Interviewer: The target is a bacterial ABM domain-containing protein: MTSALIARYHVVPGNAARVEDALRAMAERVKADEPACLIYNANVDPDNENLYCLYEVYTDEDAVAAHRETPHFKEFIESIIVPVLEKRERELYRQVIG

The starting antibody Fv, numbered sequentially along each chain, is: VH: QVQLQQSGPRLVRPSQTLSLTCAISGDSSPNTVYFESWIRQSPSRGLEWLGRTFANPPGLNDYAVSVKSRITVNPDTSRNQFTLQLNSVTPEDTALYYCARMIFDLESDIIEKKEYWGQGTLVTVSS VL: QSALTQPASVSGSPGQSITISCTGTSSDIEKYYIVNWYQQHPDKAPKVLLYEVSRRASGVSSRFSGSKSGNTASLTISGLQAEDQADYHCSSDAEDGGVVFGGGTKLTVL

Co-folded model of the target and the binder:
């Protein structure tokens, strides 16, 4: 079943550029190496420059799990972004109309 | 509870390589991210960050410019250890060396951060 | 090269409040907000008190608080106690990607 993931990254103020650069590199690797990721969009709240919203769509839940085990996830998300986050929220949905 | 235990020589001759090991014990939560660092302290320079390593992916390291040409920090996740190698030491490398692990706990939405330090190893570089 | 300036020493009496400053030579503190504060008693390893300017580490008394204004971060210790006598260090991310420490401040409780 196609899965949609919404993630919100609450960035420590002053670190948005660092996070956005890492997300740009991450998105390039996702496009190249994860064919099961159908959509990978990083968005910023227009009223809060430190709040990023990731909208991701995967072919199934196994692809969501595999995404977290990739070398690029560990490099860009875990090693660069997580250390400068205050909070990270994630919500997983089953896509019913696409 | 995470504990860091340091080991290695306390006297090193000039031009040799200083090698220290930091062994980590205690439970790590399954949903954590961490990196490991070396810091030294001397009367003339105070605390000085030397570098850090990430276990995943292997080989991701940051090093202080002052030692970048001489330093290697390596994770050894199979033994729950990490090491410092500092090549071509001089008396100016005499210091109290600390290892540290910074942990980011992702169990809840709020990312909790914890930092654990080893006991320190006084290393003297002299002939 | 980034540098952090701290006063060499400060003193206070029990029950009073004191503030220790940490000023960068570039926009390290103003831009990045990754300022940590450490307490170090003689012959002991440093212990983190605050991270990210003002977030207290687990188990740290609310008597310790932090703030930032421009390129200066501040550690405030209220209700000063004898056990607060120690060295205090600040750190910040540096522009070149590493970490820099301040020179340290010796707090004497009189």
């Amino acid at each position: 079943m196609t899965s949609a993931l919404i993630a919100r990254y609450h960035v420590v103020p002053g670190n948005a550029a660092r996070v956005e650069d890492a997300l740009r590199a991450m998105a390039e690797r996702v496009k190249a190496d994860e064919p099961a990721c159908l959509i990978y969009n990083a968005n910023v709240d227009p009223d809060n420059e430190n709040l990023y919203c990731l909208y991701e769509v995967y072919t199934d839940e196994d692809a969501v799990a595999a995404h977290r085990e990739t070398p690029h996830f560990k490099e860009f998300i875990e090693s660069i972004i997580v250390p400068v986050l205050e909070k990270r929220e994630r919500e997983l949905y089953r896509q019913v109309i696409g | 509870q995470v504990q860091l235990q340091q080991s290695g020589p306390r006297l090193v001759r000039p031009s040799q390589t200083l090698s220290l090991t930091c062994a980590i014990s205690g439970d790590s939560s399954p949903n954590t991210v961490y990196f490991e660092s070396w810091i030294r302290q001397s009367p003339s320079r105070g605390l000085e960050w030397l570098g850090r390593t990430f276990a995943n992916p292997p080989g991701l390291n940051d090093y202080a410019v002052s030692v970048k040409s001489r330093i290697t920090v390596n994770p050894d996740t199979s033994r729950n250890q990490f090491t410092l190698q500092l090549n071509s030491v001089t008396p100016e490398d005499t210091a109290l060396y600390y290892c540290a692990r910074m942990i980011f706990d992702l169990e809840s939405d709020i990312i909790e951060k914890k930092e654990y330090w080893g006991q320190g190893t006084l290393v003297t570089v002299s002939s | 090269q980034s540098a952090l300036t701290q006063p060499a020493s400060v003193s206070g009496s029990p029950g009073q409040s004191i503030t220790i400053s940490c000023t960068g030579t570039s926009s390290d503190i103003e831009k990045y907000y990754i300022v940590n504060w450490y307490q170090q008693h003689p012959d002991k390893a440093p212990k983190v008190l605050l991270y990210e300017v003002s977030r207290r580490a687990s188990g740290v008394s609310s008597r310790f608080s932090g703030s930032k204004s421009g390129n200066t971060a501040s550690l405030t210790i209220s209700g000063l106690q004898a056990e607060d006598q120690a060295d205090y260090h600040c750190s910040s991310d540096a522009e070149d990607g590493g970490v820099v420490f301040g020179g340290g401040t010796k707090l004497t409780v009189l």

Designer: Every structure and effect on binding discussed here is a computer prediction, not a measurement.

Interviewer: With H: and L: marking the antibody's heavy and light chains, and target residues unprefixed, the first round is H:Phe54 to Asn. What happens?

Designer: Affinity is expected to stay about the same. In CDR-H2, the ring rests against Ser79 on a target helix, and the smaller amide hydrogen-bonds to that serine instead. One interaction may compensate for the other. The starting design remains the template, the best design so far, on which each substitution is made.

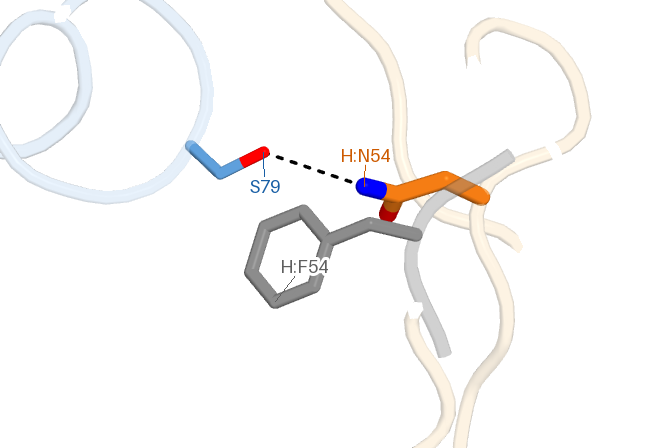
H:Phe54 to Asn beside Ser79, with the old side chain gray, the new one orange and the target blue. Throughout, dashed lines are the polar contacts of just the one model drawn; the discussion ignores those that don't recur across predictions.

Interviewer: What about H:Phe104 to Leu, in CDR-H3?

Designer: That is expected to reduce affinity sharply. Phenylalanine lies against Val82 and Pro83, a nonpolar patch, and with leucine the antibody has no reliably predicted placement. Leucine is hydrophobic too, so the patch probably needs the ring's size or flat face.

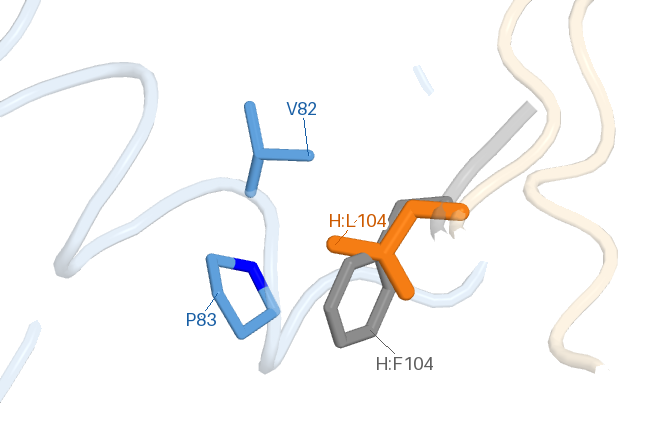
H:Phe104 to Leu, with target residues Val82 and Pro83.

Interviewer: And H:Leu106 to Val, in the same loop?

Designer: It is computed to be unfavorable. Leucine only grazes Val82 and Arg88, whereas valine meets Glu78 in a shifted complex. H:Ile111 gains contact with Val82 but loses its backbone hydrogen bond to Glu86, and both H:Asp109 and H:Ile110 leave Lys87. The shorter, beta-branched residue may pull the loop away from that target strand.

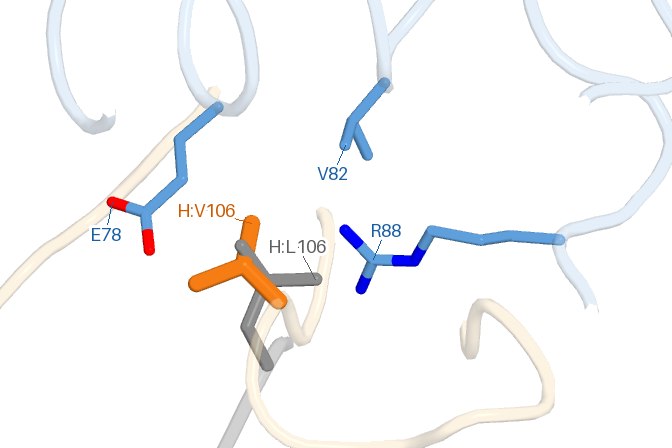
H:Leu106 to Val near Glu78, Val82 and Arg88, with the old binder overlaid on the new pose.

Interviewer: How does H:Phe104 to Asn fare?

Designer: It is expected to hurt badly. A small polar amide replaces the ring covering Val82 and Pro83, and no dependable arrangement of the complex emerges. Those target side chains offer no hydrogen-bonding partners, so asparagine likely has little to make up for the lost packing.

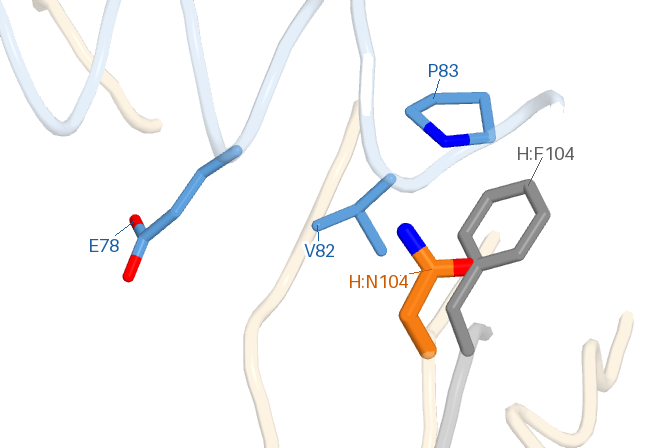
H:Phe104 to Asn, shown with the target's Glu78, Val82 and Pro83.

Interviewer: What does H:Asn56 to Ile do in CDR-H2?

Designer: This substitution is computed to be strongly unfavorable. Asparagine sits against Lys74, while isoleucine contacts Ser79 and the antibody shifts. New contacts appear, including a salt bridge from H:Asp62 to Arg18, but H:Phe54 loses Ser79, H:Pro57 loses Lys74 and H:Asp109 loses Lys87. The branched hydrophobic group seems to disturb the fit more than those gains can repay.

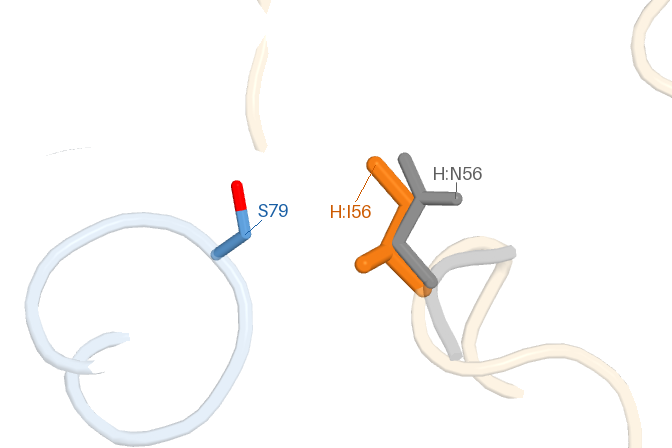
H:Asn56 to Ile beside Ser79, with the old binder superimposed on the new pose.

Interviewer: On the light chain, what follows from L:Asp93 to Lys?

Designer: It is expected to reduce affinity greatly. This CDR-L3 aspartate forms a salt bridge with Arg18, on a target helix. With lysine, the prediction settles on no trustworthy binding mode, plausibly because an attractive pair has become two positive charges.

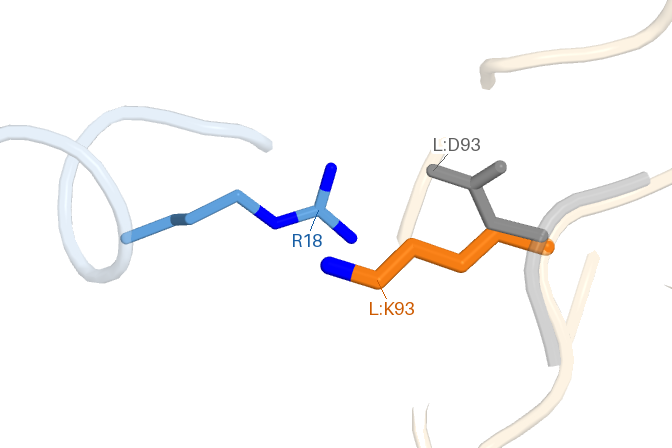
L:Asp93 to Lys near Arg18, with the variant overlaid on the template's pose.

Interviewer: And H:Phe104 to Asp?

Designer: Aspartate is computed to be highly unfavorable. The packing on Val82 and Pro83 gives way to an uncertain complex, and burying a charge there would probably be costly. Together with leucine and asparagine, this suggests that the position needs a large aromatic side chain.

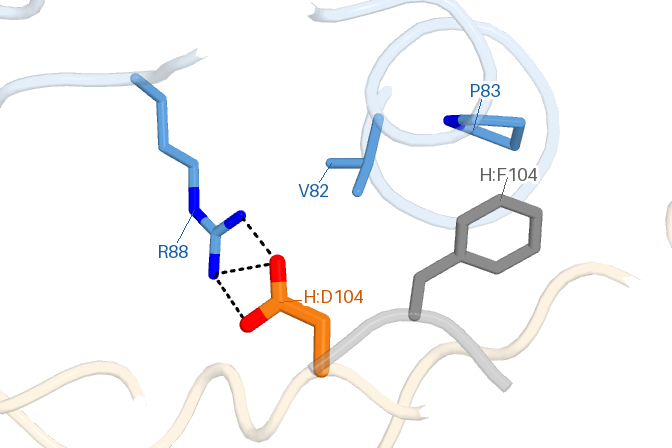
H:Phe104 to Asp, with Val82, Pro83 and Arg88 of the target.

Interviewer: What comes of H:Phe54 to Glu?

Designer: It is computed to be roughly neutral, so the template stays. Glutamate touches Ser79, as the ring does, and also hydrogen-bonds to it. Elsewhere, H:Phe35 gains Ser79 and Pro83, while H:Lys113 loses its bond to the Leu85 backbone. Position 54 appears tolerant, perhaps because serine can accept either packing or a polar partner.

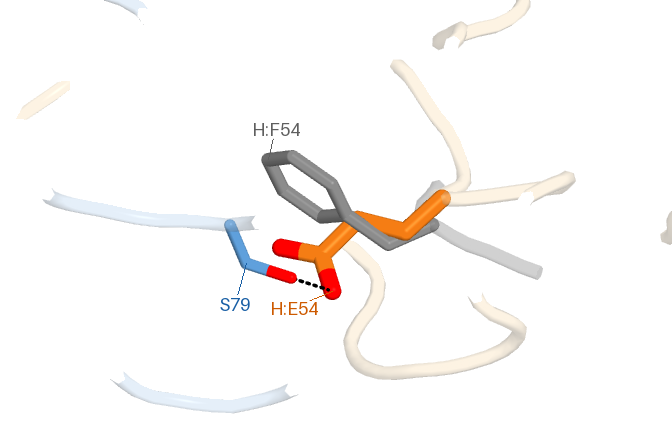
H:Phe54 to Glu next to target residue Ser79.

Interviewer: How about H:Ile110 to Leu, in CDR-H3?

Designer: That is expected to hurt severely. Isoleucine leans on Lys87 in the target strand, and the leucine variant cannot be placed with confidence. The two are isomers, which points to shape: branching at the beta carbon favors an extended backbone and may help this stretch lie along the strand.

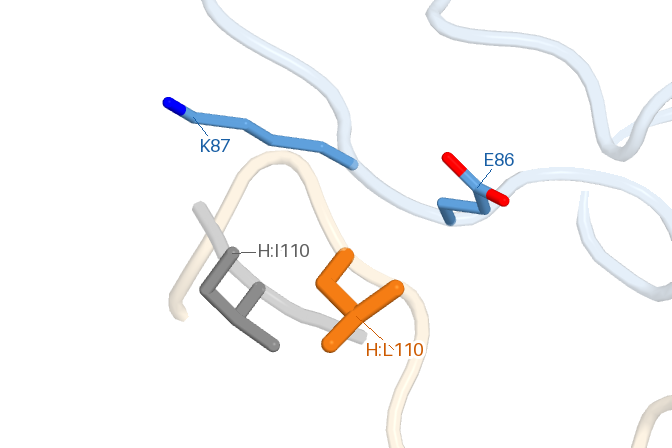
H:Ile110 to Leu near Glu86 and Lys87, with the variant placed in the template's pose.

Interviewer: And its neighbor, H:Asp109 to Gln?

Designer: Predicted affinity is essentially unchanged. Both residues contact Lys87 and Glu89 and make a backbone hydrogen bond with Arg88. Glutamine removes a negative charge close to Glu89, yet brings no clear benefit and is not carried forward. The backbone pairing may matter more here than the charge.

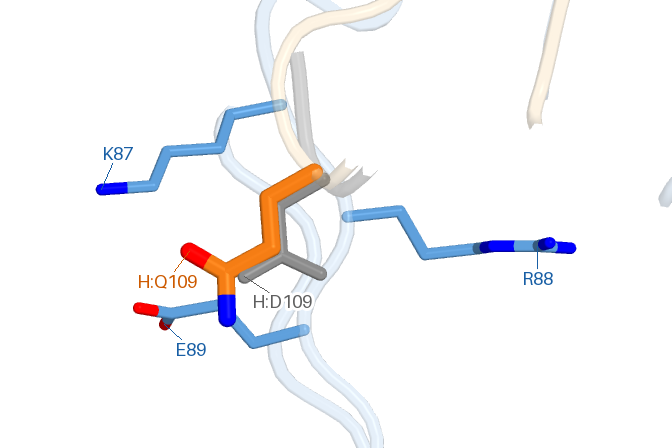
H:Asp109 to Gln alongside the target's Lys87, Arg88 and Glu89.

Interviewer: What happens with H:Pro57 to Ser, in CDR-H2?

Designer: It is expected to enhance affinity, and this variant becomes the template. Proline rests against Lys74 and Glu75 but cannot donate a hydrogen bond. Serine bonds to the backbone of both and to Ser79, while H:Asn56 gains a bond to Glu78. A small, more flexible polar residue appears to suit this part of the helix.

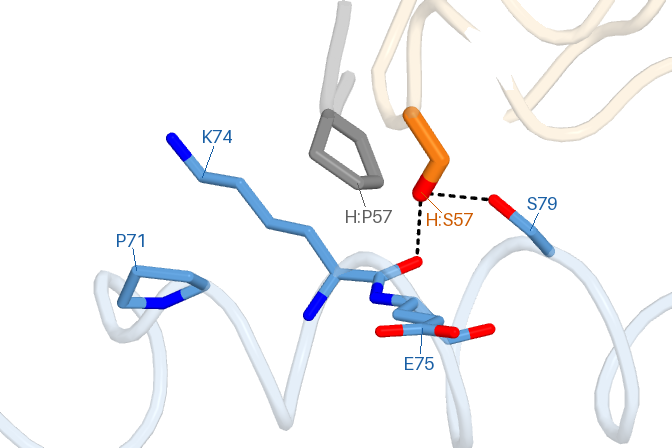
H:Pro57 to Ser among target residues Pro71, Lys74, Glu75 and Ser79.

Interviewer: On that template, what does L:Arg55 to Lys do?

Designer: It is computed to be very unfavorable, so arginine stays. This CDR-L2 residue has no consistent contact with the target, yet lysine, despite keeping the charge, leaves the binding geometry unresolved. The contacts do not explain the result.

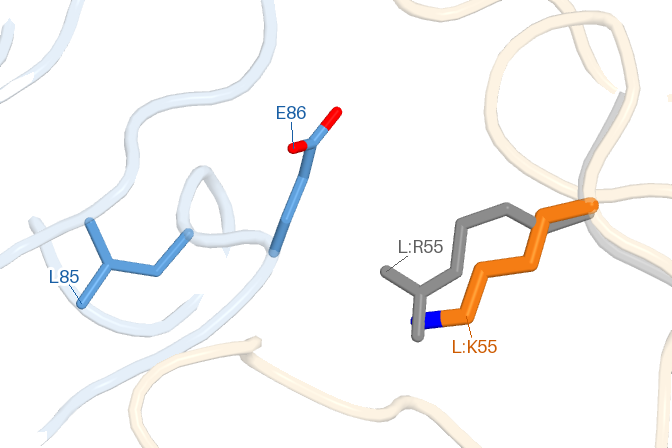
L:Arg55 to Lys with Leu85 and Glu86, the variant superimposed on the template's pose.

Interviewer: How does the round with H:Lys113 to Gln turn out?

Designer: It is expected to help, and glutamine joins H:Ser57 in the template. The CDR-H3 lysine hydrogen-bonds to the Leu85 backbone, whereas glutamine makes no lasting target contact. H:Phe35 gains packing against Ser79 and Pro83, and H:Phe54 against Lys74. However, H:Ser57 loses its bonds to the target backbone and H:Asn56 its bond to Glu78. The added aromatic packing may outweigh those losses, though the link is indirect.

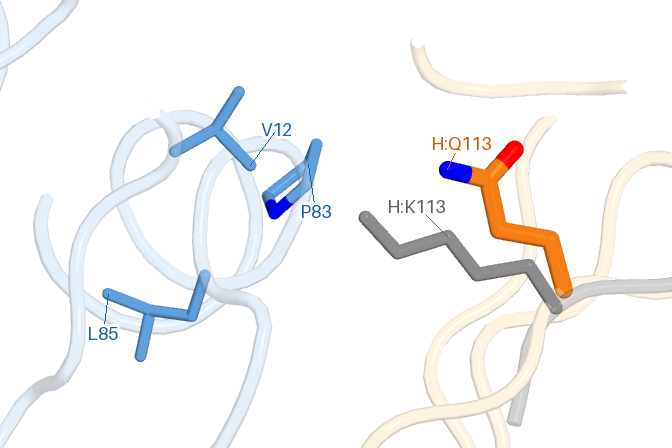
H:Lys113 to Gln, shown with Val12, Pro83 and Leu85 of the target.

Interviewer: What about H:Ile111 to Met?

Designer: That is expected to reduce affinity, so the template keeps isoleucine. Both side chains lie along Leu85, Glu86 and Lys87, with the backbone bond to Glu86 intact. Methionine also reaches Arg88, and other contacts form, although H:Val33 loses Val82. Contacts alone give no clear explanation, but a flexible methionine may brace this stretch of CDR-H3 less well than beta-branched isoleucine.

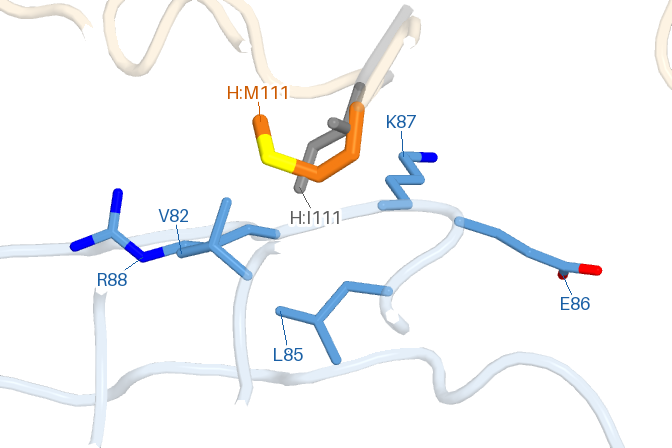
H:Ile111 to Met with target residues Val82, Leu85, Glu86, Lys87 and Arg88.

Interviewer: And L:Glu30 to Gly, in CDR-L1?

Designer: The substitution is computed to be favorable and enters the template. Neither residue holds a stable contact with the target. Nearby, L:Tyr32 loses a backbone hydrogen bond to Asn15 and L:Ile34 loses contact with Val84, so the contacts do not account for the gain. Glycine might let the loop relax, but that is conjecture.

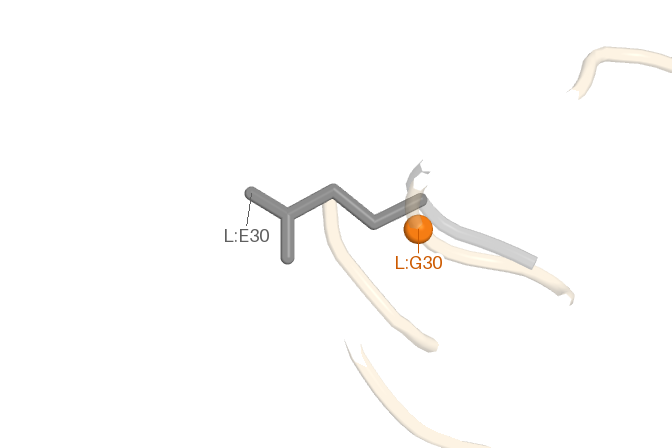
L:Glu30 to Gly, with no target residue near enough to be drawn.

Interviewer: Which design is best overall?

Designer: The one combining H:Pro57 to Ser, H:Lys113 to Gln and L:Glu30 to Gly. Together they are expected to enhance affinity greatly over the start, and the interface is predicted with confidence. Its sequence is: VH: QVQLQQSGPRLVRPSQTLSLTCAISGDSSPNTVYFESWIRQSPSRGLEWLGRTFANSPGLNDYAVSVKSRITVNPDTSRNQFTLQLNSVTPEDTALYYCARMIFDLESDIIEQKEYWGQGTLVTVSS VL: QSALTQPASVSGSPGQSITISCTGTSSDIGKYYIVNWYQQHPDKAPKVLLYEVSRRASGVSSRFSGSKSGNTASLTISGLQAEDQADYHCSSDAEDGGVVFGGGTKLTVL

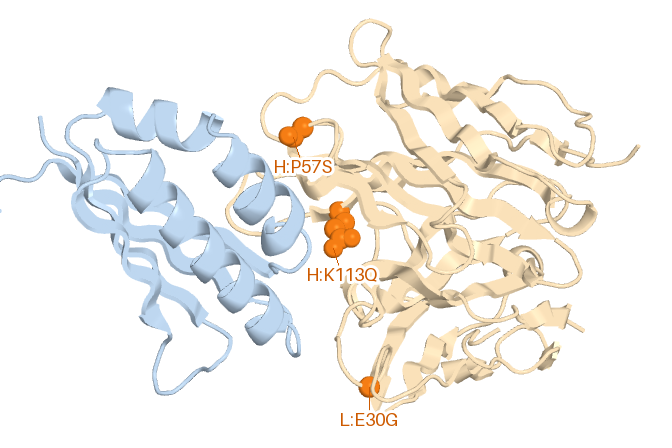
The whole final complex, with the target pale blue, the binder pale orange and side chains that differ from the start as orange spheres.

Interviewer: What does this target want from a binder?

Designer: The predictions favor an aromatic ring at H:104 over Val82 and Pro83, and an acidic residue at L:93 facing Arg18. They also favor CDR-H3 running along the target strand, with backbone bonds to Glu86 and Arg88 and beta-branched isoleucines at H:110 and H:111. Against the helix spanning Lys74 to Ser79, they prefer asparagine at H:56 and serine at H:57, although in the final model that serine simply rests on Lys74. Glutamine at H:113 and glycine at L:30 are preferred without steady contacts of their own.

There is latitude at H:54, which accepts Phe, Asn or Glu, and at H:109, which accepts Asp or Gln. The predictions argue against a smaller or polar residue at H:104, a positive charge at L:93, and isoleucine at H:56. They also counsel keeping H:Leu106 and L:Arg55, where even conservative substitutions are expected to hurt despite little direct contact with the target.